# Antibody replacements at the surface of a bacterial cupin

The binder, an antibody Fv, covered a patch of strands and loops on the bacterial Cupin 2 conserved barrel domain protein. On this surface, acidic side chains and arginines lay among prolines and small hydrophobic residues.

Target: MTQESPQRPAQCAHISLSRARKALTEVTNGDISQRFATLFEHGTLKVELYEPVKADYQTPHRQDEAYIIIDGTGIFEMADERVPFAPGDFLFVAAGVPHRFTQFGESMTTWVIFYGPDGGEAA

Starting design: VH: EVQLVQSGAEVKKPGASVKVSCKASGYTSTTYIIHWVRQAPGQGLEWIGGIFKLRNTIKYRQKFQGRVTMTADTSTSTVYMELSSLRSEDTAVYYCARVEIYYDPSGYLRRRYVWGQGTLVTVSS VL: DVQVTQSPSSLSASVGDRVTITCRSSQSPIDDGYIVEISWYLHKPGKAPQLLIYEESNRYSGVPDRFSGSGSGTDFTLTISSLQPEDFATYYCMQKYFLERTFGQGTKVEIK

A model of the two together, with the target as the first chain:
């Protein structure tokens, strides 16, 4: 038995919100222009904590993505639709779909989950 | 620039059907919606229905449910609206419209609206 | 059966006048999270409709700054601050609620 044997990605994980927030603080190091931290990767799966301040300047992503809102309220724009969001809400946008968080005041916080192939899942 | 070209004017008898085409060219986004809107003489604008590509659904205004069919041919970039069981009150100019969604240089979501030239459909008694 | 009511149905005004058109929606938001969204269109005979205002108050690209929109909930307003000769047209509000679109009955603006 050795502690250095595994060369493959972890098969299970637990990341508390408090650890995720700490990781976010460490990654940004006071730079509010980059308010996201990658917390877990497994194959095509990528999990981030995202906390835009004042504005959401993201662009369309190449993978399908989901959001699980942690803090904040506002309007989520997804394609032609505008929906209010609140803590606990689930939001989904397919790869390449224009989307944006707006009207969330000072900041908001969300889990972001990217998965699947470039261009998104086929039907 | 994006352009929508509709098929030419049609004259139909009551009880017939009409199929209006709308061909897109020069478009820059695959995130779009197609709407069909009409205006009868002396009347206001009326939404007939739309093709919502990102929802993979077609929605008709209840008034037209059962008489209207909207279809798309992606190989020719053409959408169609077919209205059946025509009556004199269906005499109108029929418009298609394309709404494209995109990011502006500042990163805000914007919409680009493009309208076809209109197709006059006359239902003669 | 959503209704969108515009007021007035028609009006006559002089160049330079301030014009106000109102739009009232019978639709209320449902607890499922959908929002009533209002746009304003200009329509001239023989031309396709032209978008003026989207999302209640945002001016569409190329629209002169004399056009402005306001309102929320069920009551919305289009204002033309100084009417110009080319503003002779019929104006429509359009409600968007989820996938449904509903035009108001229109307001004809005639210039003396």
């Amino acid at each position: 038995m050795t502690q250095e044997s595994p060369q493959r990605p972890a098969q299970c994980a637990h990341i508390s919100l408090s650890r995720a927030r700490k990781a976010l603080t460490e990654v940004t190091n006071g730079d509010i222009s980059q308010r996201f931290a990658t917390l877990f990767e497994h194959g095509t799966l990528k999990v981030e904590l995202y906390e835009p301040v004042k504005a959401d300047y993201q662009t369309p992503h190449r993978q399908d993505e989901a959001y699980i809102i942690i803090d904040g309220t506002g309007i989520f724009e997804m394609a032609d639709e505008r929906v209010p969001f609140a803590p606990g809400d689930f939001l989904f946008v397919a790869a390449g779909v224009p989307h944006r968080f707006t009207q969330f005041g000072e900041s908001m916080t969300t889990w972001v989950i990217f998965y699947g192939p470039d261009g998104g899942e086929a039907a | 620039e994006v352009q929508l070209v509709q098929s030419g004017a049609e004259v139909k008898k009551p009880g017939a059907s009409v199929k209006v085409s709308c061909k897109a060219s020069g478009y820059t986004s695959t995130t779009y919606i197609i709407h069909w809107v009409r205006q009868a003489p002396g009347q206001g604008l009326e939404w007939i229905g739309g093709i919502f590509k990102l929802r993979n659904t077609i929605k008709y205004r209840q008034k037209f449910q059962g008489r209207v069919t909207m279809t798309a041919d992606t190989s020719t970039s053409t959408v169609y609206m077919e209205l059946s069981s025509l009556r004199s009150e269906d005499t109108a100019v029929y418009y298609c419209a394309r709404v494209e969604i995109y990011y502006d240089p500042s990163g805000y979501l914007r919409r680009r609206y493009v309208w076809g030239q209109g197709t006059l459909v006359t239902v003669s008694s | 059966d959503v209704q969108v009511t515009q007021s007035p149905s028609s009006l006559s005004a002089s160049v330079g006048d301030r014009v106000t058109i109102t739009c009232r929606s019978s639709q209320s938001p449902i607890d499922d999270g959908y929002i009533v969204e209002i746009s304003w269109y200009l329509h001239k005979p023989g031309k396709a409709p032209q978008l003026l205002i989207y999302e209640e108050s945002n001016r569409y690209s190329g629209v002169p700054d004399r056009f402005s929109g306001s309102g929320s909930g069920t009551d919305f307003t289009l204002t033309i601050s100084s009417l110009q000769p080319e503003d002779f047209a019929t104006y429509y509000c359009m409600q968007k609620y989820f996938l449904e679109r509903t035009f108001g009955q229109g307001t004809k603006v005639e210039i003396k």

All structures and outcomes were computational predictions, and none was confirmed by experiment. HC and LC mark the binder's heavy and light chains, and residues without a chain label belong to the target. Numbering is sequential along each chain. Each round began from the best design so far, called the reference, and was compared with it.

## Round 1: HC Y103F

HC Y103F weakened predicted binding. In CDR-H3, HC Tyr103 had rested against Thr59, Pro60 and Pro98 and hydrogen-bonded to the His99 backbone. Phenylalanine lacks the hydroxyl, so losing that bond was a plausible cause, although the variant could not be placed reliably.

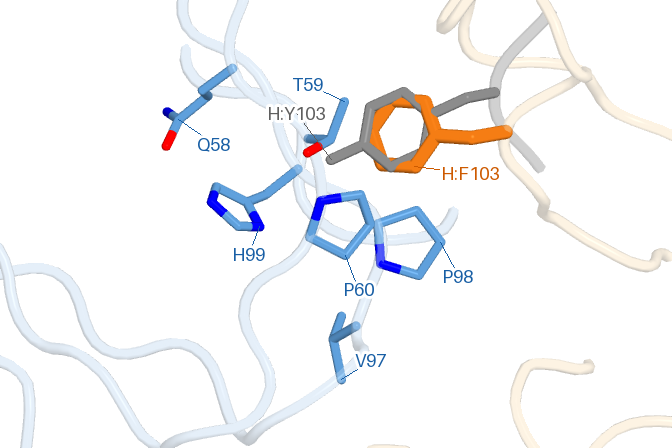
HC Y103F is shown with the old side chain gray, the new one orange, and target residues including Thr59, Pro60, Pro98 and His99 blue. Each close-up shows one of several predicted models, with close polar atoms joined by dashes; the text counts only contacts that most of the models share.

## Round 2: HC Y108E/L109W and LC I35Y/K96R

HC Y108E/L109W with LC I35Y/K96R ranked about level with the reference and was not kept. HC Glu108 lost contact with Arg100, and LC Tyr35 retained only Ile75 among its partners. However, HC Trp109 covered the same residues as leucine, and LC Arg96 preserved the salt bridge to Asp80. New packing elsewhere, on Met78 and Asp80, may have offset the losses.

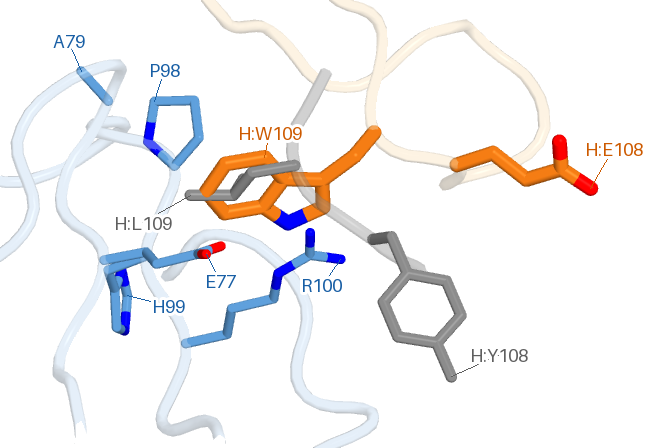
HC Y108E/L109W is shown with Glu77, Pro98, His99 and Arg100.

## Round 3: LC N58K

LC N58K left predicted affinity essentially unchanged, and the reference stood. Neither side chain at this CDR-L2 position engaged the target consistently.

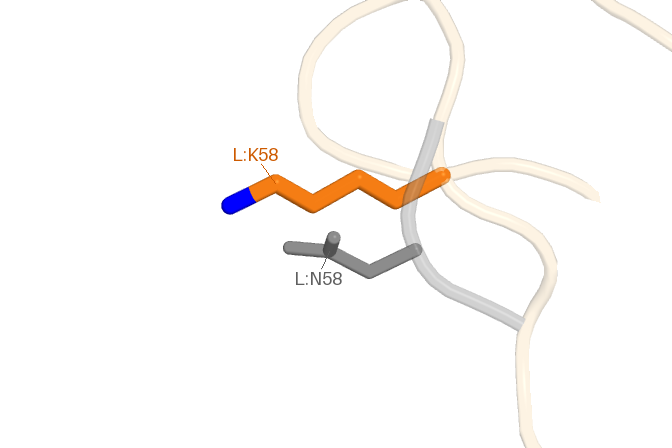
LC N58K is shown with no target residue near enough to draw.

## Round 4: HC R111K

With HC R111K, predicted binding stayed similar, and arginine was retained. Lysine still lay against Asp80 but lost the salt bridge and backbone hydrogen bond to it. Those bonds appeared dispensable, perhaps because LC Lys96 and LC Arg101 also paired with this aspartate.

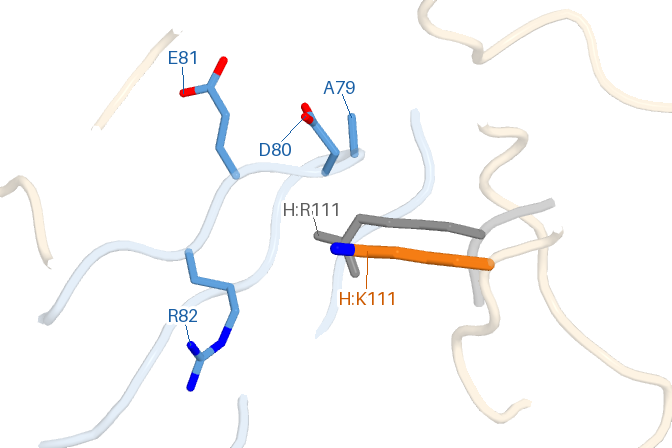
HC R111K is shown beside Ala79, Asp80, Glu81 and Arg82.

## Round 5: HC I33K/R111N and LC G33F/I35E

HC I33K/R111N with LC G33F/I35E ranked far worse and was discarded. HC Ile33 and HC Arg111 had contacted Asp80, while LC Ile35 had covered Ile75, Arg82, Val83 and Pro84. Glutamate may have suited that largely nonpolar patch poorly, but no dependable complex emerged and no single replacement could be blamed.

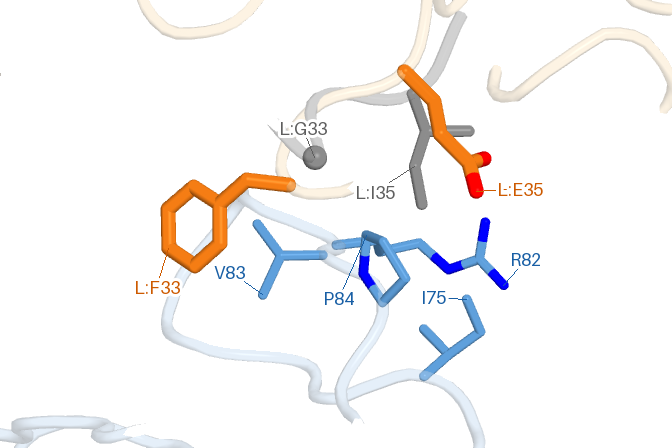
LC G33F/I35E is shown with Ile75, Arg82, Val83 and Pro84.

## Round 6: HC Y108S

HC Y108S made little difference to the ranking and was not adopted. Serine only grazed Arg100, where the tyrosine had packed. As in round 2, the aromatic ring seemed to contribute little.

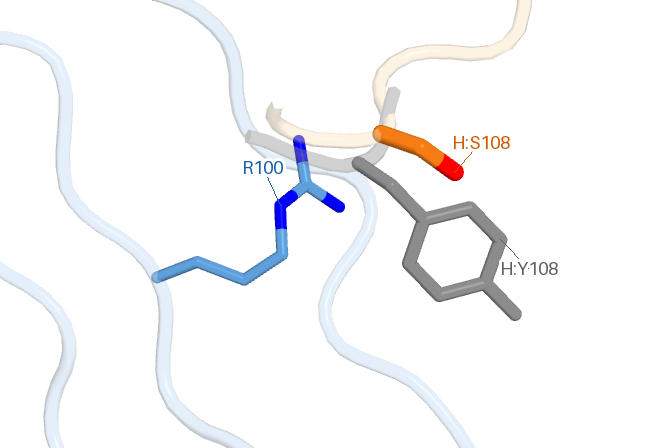
HC Y108S is shown beside Arg100.

## Round 7: LC R101Y

LC R101Y decreased predicted affinity, so the reference remained. Tyrosine could not reproduce the salt bridge from this CDR-L3 arginine to Asp80. The variant's binding geometry was uncertain, leaving open whether the lost charge or the bulky ring mattered more.

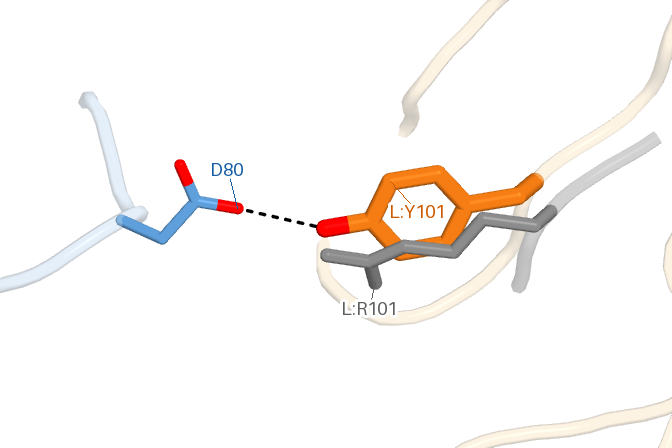
LC R101Y is shown beside Asp80.

## Round 8: HC T31Y/Y103W and LC E37K/E55Y

After HC T31Y/Y103W and LC E37K/E55Y, predicted binding was much weaker, and the set was dropped. Both HC positions had touched Pro98, and both LC glutamates had met Arg82. Larger rings may have crowded the proline, while lysine may have repelled the arginine. There was no trustworthy structure against which to check either idea.

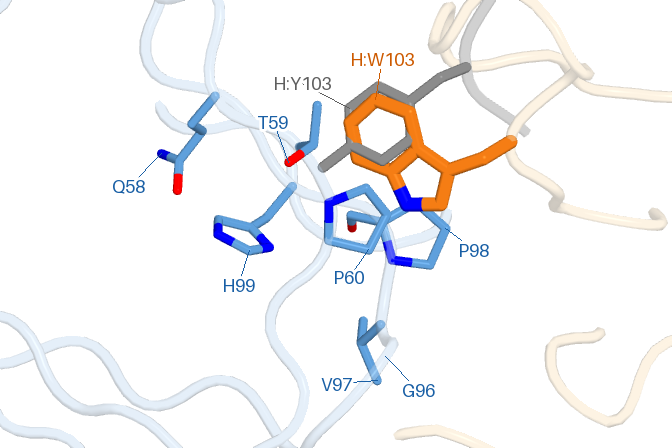
HC Y103W is shown with Thr59, Pro60, Pro98 and His99.

## Round 9: HC K53P

HC K53P strengthened predicted binding and became the reference. Neither residue at this CDR-H2 position held the target, but its neighbours gained packing: HC Phe52 on Ala79, and HC Arg55 on Ala94 and Val97. Salt bridges from HC Arg55 to Glu81 and from LC Glu55 to Arg82 disappeared. Proline restricts the backbone and may have favored a loop shape that fitted the nonpolar surface.

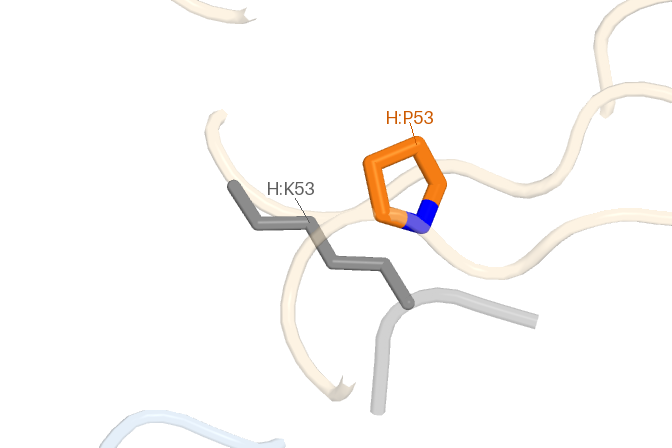
HC K53P is shown with the old binder laid onto the new pose and no target residue near enough to draw.

## Round 10: HC G107W and LC G33I/Y34F/I35L

HC G107W with LC G33I/Y34F/I35L ranked worse and was set aside. HC Trp107 reached Thr59 but lost the glycine's backbone hydrogen bond to Arg100. In CDR-L1, LC Phe34 kept Val83 but released Met78 and Glu81. LC Leu35 merely brushed Arg82, losing the isoleucine's broad packing and backbone hydrogen bond. Any of these losses could have contributed.

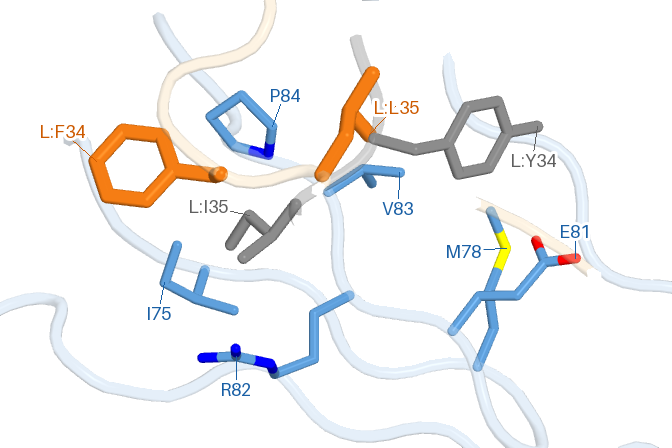
LC Y34F/I35L is shown with Ile75, Met78, Glu81, Arg82, Val83 and Pro84.

## Round 11: LC F98R

With LC F98R, predicted affinity increased, and the replacement was carried forward. The CDR-L3 phenylalanine had packed against Glu81 and bonded to it through the backbone. Arginine kept the packing and exchanged that bond for a salt bridge, suggesting that a complementary charge served this acidic site better.

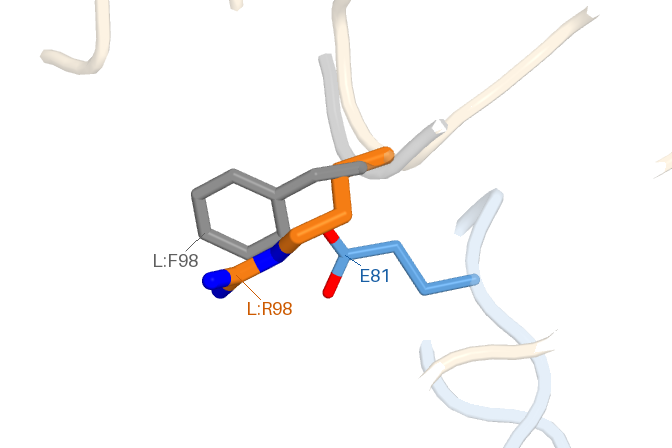
LC F98R is shown beside Glu81.

## Round 12: HC S29A

HC S29A ranked much like the reference and was not retained. This CDR-H1 position made no lasting target contact before or after.

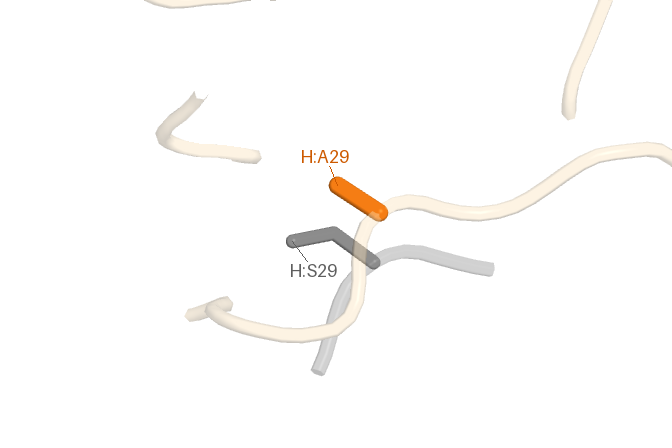
HC S29A is shown with no target residue within drawing range.

## Round 13: HC R55D/Y108W/R111Y and LC R98H

HC R55D/Y108W/R111Y with LC R98H sharply decreased predicted affinity and was rejected. HC Tyr111 and LC His98 formed hydrogen bonds but lost the salt bridges to Asp80 and Glu81, respectively. HC Asp55 made no stable contact, while HC Trp108 stayed on Arg100. Removing so much positive charge opposite an acidic stretch was a likely cause.

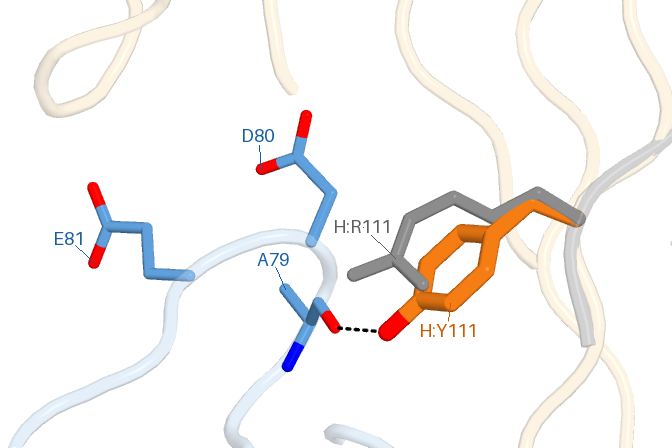
HC R111Y is shown with Ala79, Asp80 and Glu81.

## Round 14: HC I34N/N56D/P105E/S106Y

HC I34N/N56D/P105E/S106Y left predicted binding about the same, so the reference held. Of these positions, only HC 106 touched the target, lightly meeting Tyr57 and Arg100 as serine and just Tyr57 as tyrosine.

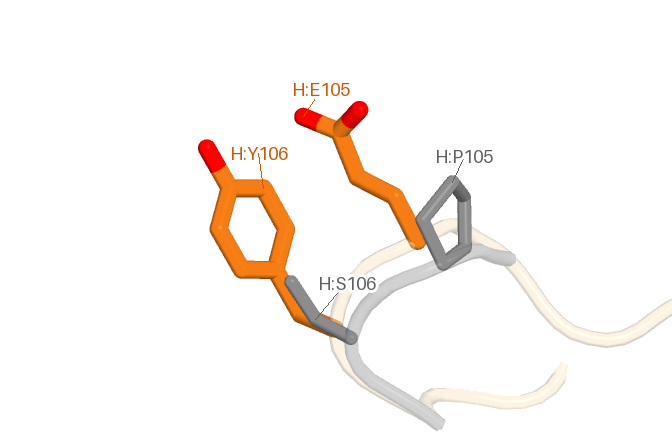
HC P105E/S106Y is shown with no target residue close enough to draw.

## Round 15: HC R55L and LC D31I/N58K/R101H

HC R55L with LC D31I/N58K/R101H ranked better and became the reference. HC Leu55 settled against Val97, a hydrophobic partner that arginine had only skimmed. None of the new LC residues made steady contact, and LC His101 gave up the salt bridge to Asp80. Elsewhere, LC Glu55 and LC Glu56 gained salt bridges to Arg82, while HC Arg111 traded its Asp80 salt bridge for a backbone hydrogen bond.

The leucine packing and Arg82 pairing may have helped, but no replacement could be credited alone. The result also suggested that lost charge might not fully explain round 7.

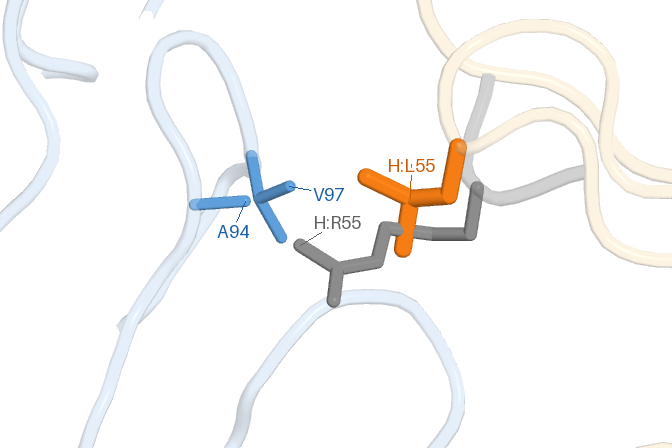
HC R55L is shown with Ala94 and Val97.

## Round 16: HC Y103W/L109W and LC E55K/E56Y

HC Y103W/L109W with LC E55K/E56Y gave weaker predicted binding and was not kept. HC Trp103 held only Thr59, losing the His99 hydrogen bond, and HC Trp109 kept Pro98 but left Glu77, His99 and Arg100 for Pro60. Neighbouring CDR-H3 contacts with Arg100 also vanished, perhaps because the larger rings displaced the loop. LC Lys55 paired with Glu77 but brought positive charge beside Arg82, which lost its salt bridges to both replaced glutamates.

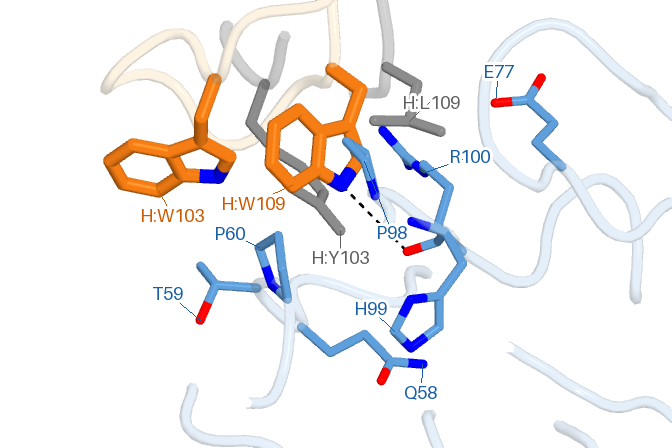
HC Y103W/L109W is shown with Thr59, Pro60, Glu77, Pro98, His99 and Arg100.

## Round 17: HC T31A

HC T31A had no appreciable effect on predicted affinity, and threonine stayed. Alanine still rested on Pro98, so the threonine hydroxyl appeared unnecessary.

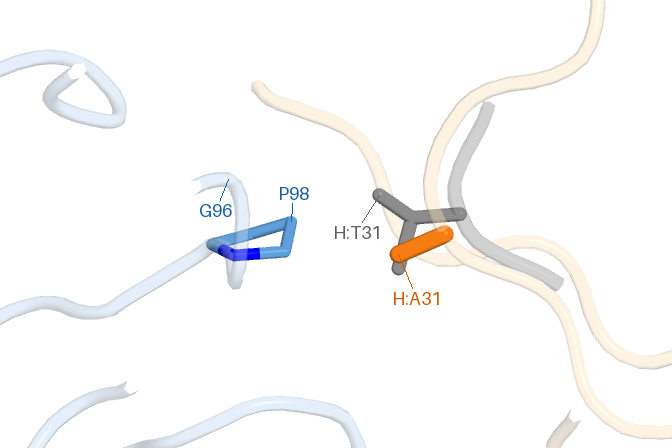
HC T31A is shown with Gly96 and Pro98.

## The resulting design

The best design came from round 15 and carried HC K53P/R55L and LC D31I/N58K/F98R/R101H. It ranked far better than the start, and its interface was predicted with confidence.

Final design: VH: EVQLVQSGAEVKKPGASVKVSCKASGYTSTTYIIHWVRQAPGQGLEWIGGIFPLLNTIKYRQKFQGRVTMTADTSTSTVYMELSSLRSEDTAVYYCARVEIYYDPSGYLRRRYVWGQGTLVTVSS VL: DVQVTQSPSSLSASVGDRVTITCRSSQSPIIDGYIVEISWYLHKPGKAPQLLIYEESKRYSGVPDRFSGSGSGTDFTLTISSLQPEDFATYYCMQKYRLEHTFGQGTKVEIK

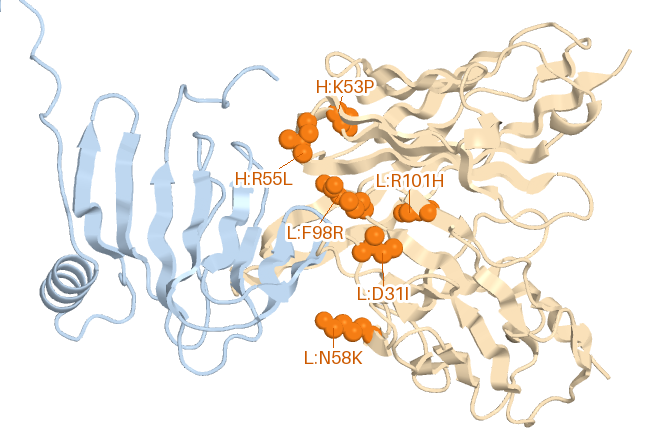
The whole complex is shown with the target pale blue, the binder pale orange, and side chains that differ from the start as orange spheres.

## What this target wants from a binder

The predictions favored matching charges along Asp80, Glu81 and Arg82. Basic HC Arg111 and LC Lys96 met Asp80, LC Arg98 paired with Glu81, and glutamates at LC 37, 55 and 56 surrounded Arg82. Some individual salt bridges were dispensable, but sets that reversed a charge here while removing others ranked worse.

The nonpolar surface favored closely fitted side chains: HC Tyr103, with its bond to the His99 backbone, HC Ile101 and HC Leu109 around Pro98, and LC Tyr34 and LC Ile35 around Val83. In CDR-H2, the preferred arrangement combined proline at HC 53 with hydrophobic neighbours on Ala79 and Val97. HC 31 and HC 108 tolerated smaller residues.

The predictions argued against phenylalanine at HC 103 and tyrosine at LC 101, each tested alone. Tryptophan at HC 103 or HC 107, lysine facing Arg82, and glutamate or leucine at LC 35 also looked unfavorable, although that evidence came only from combined replacements.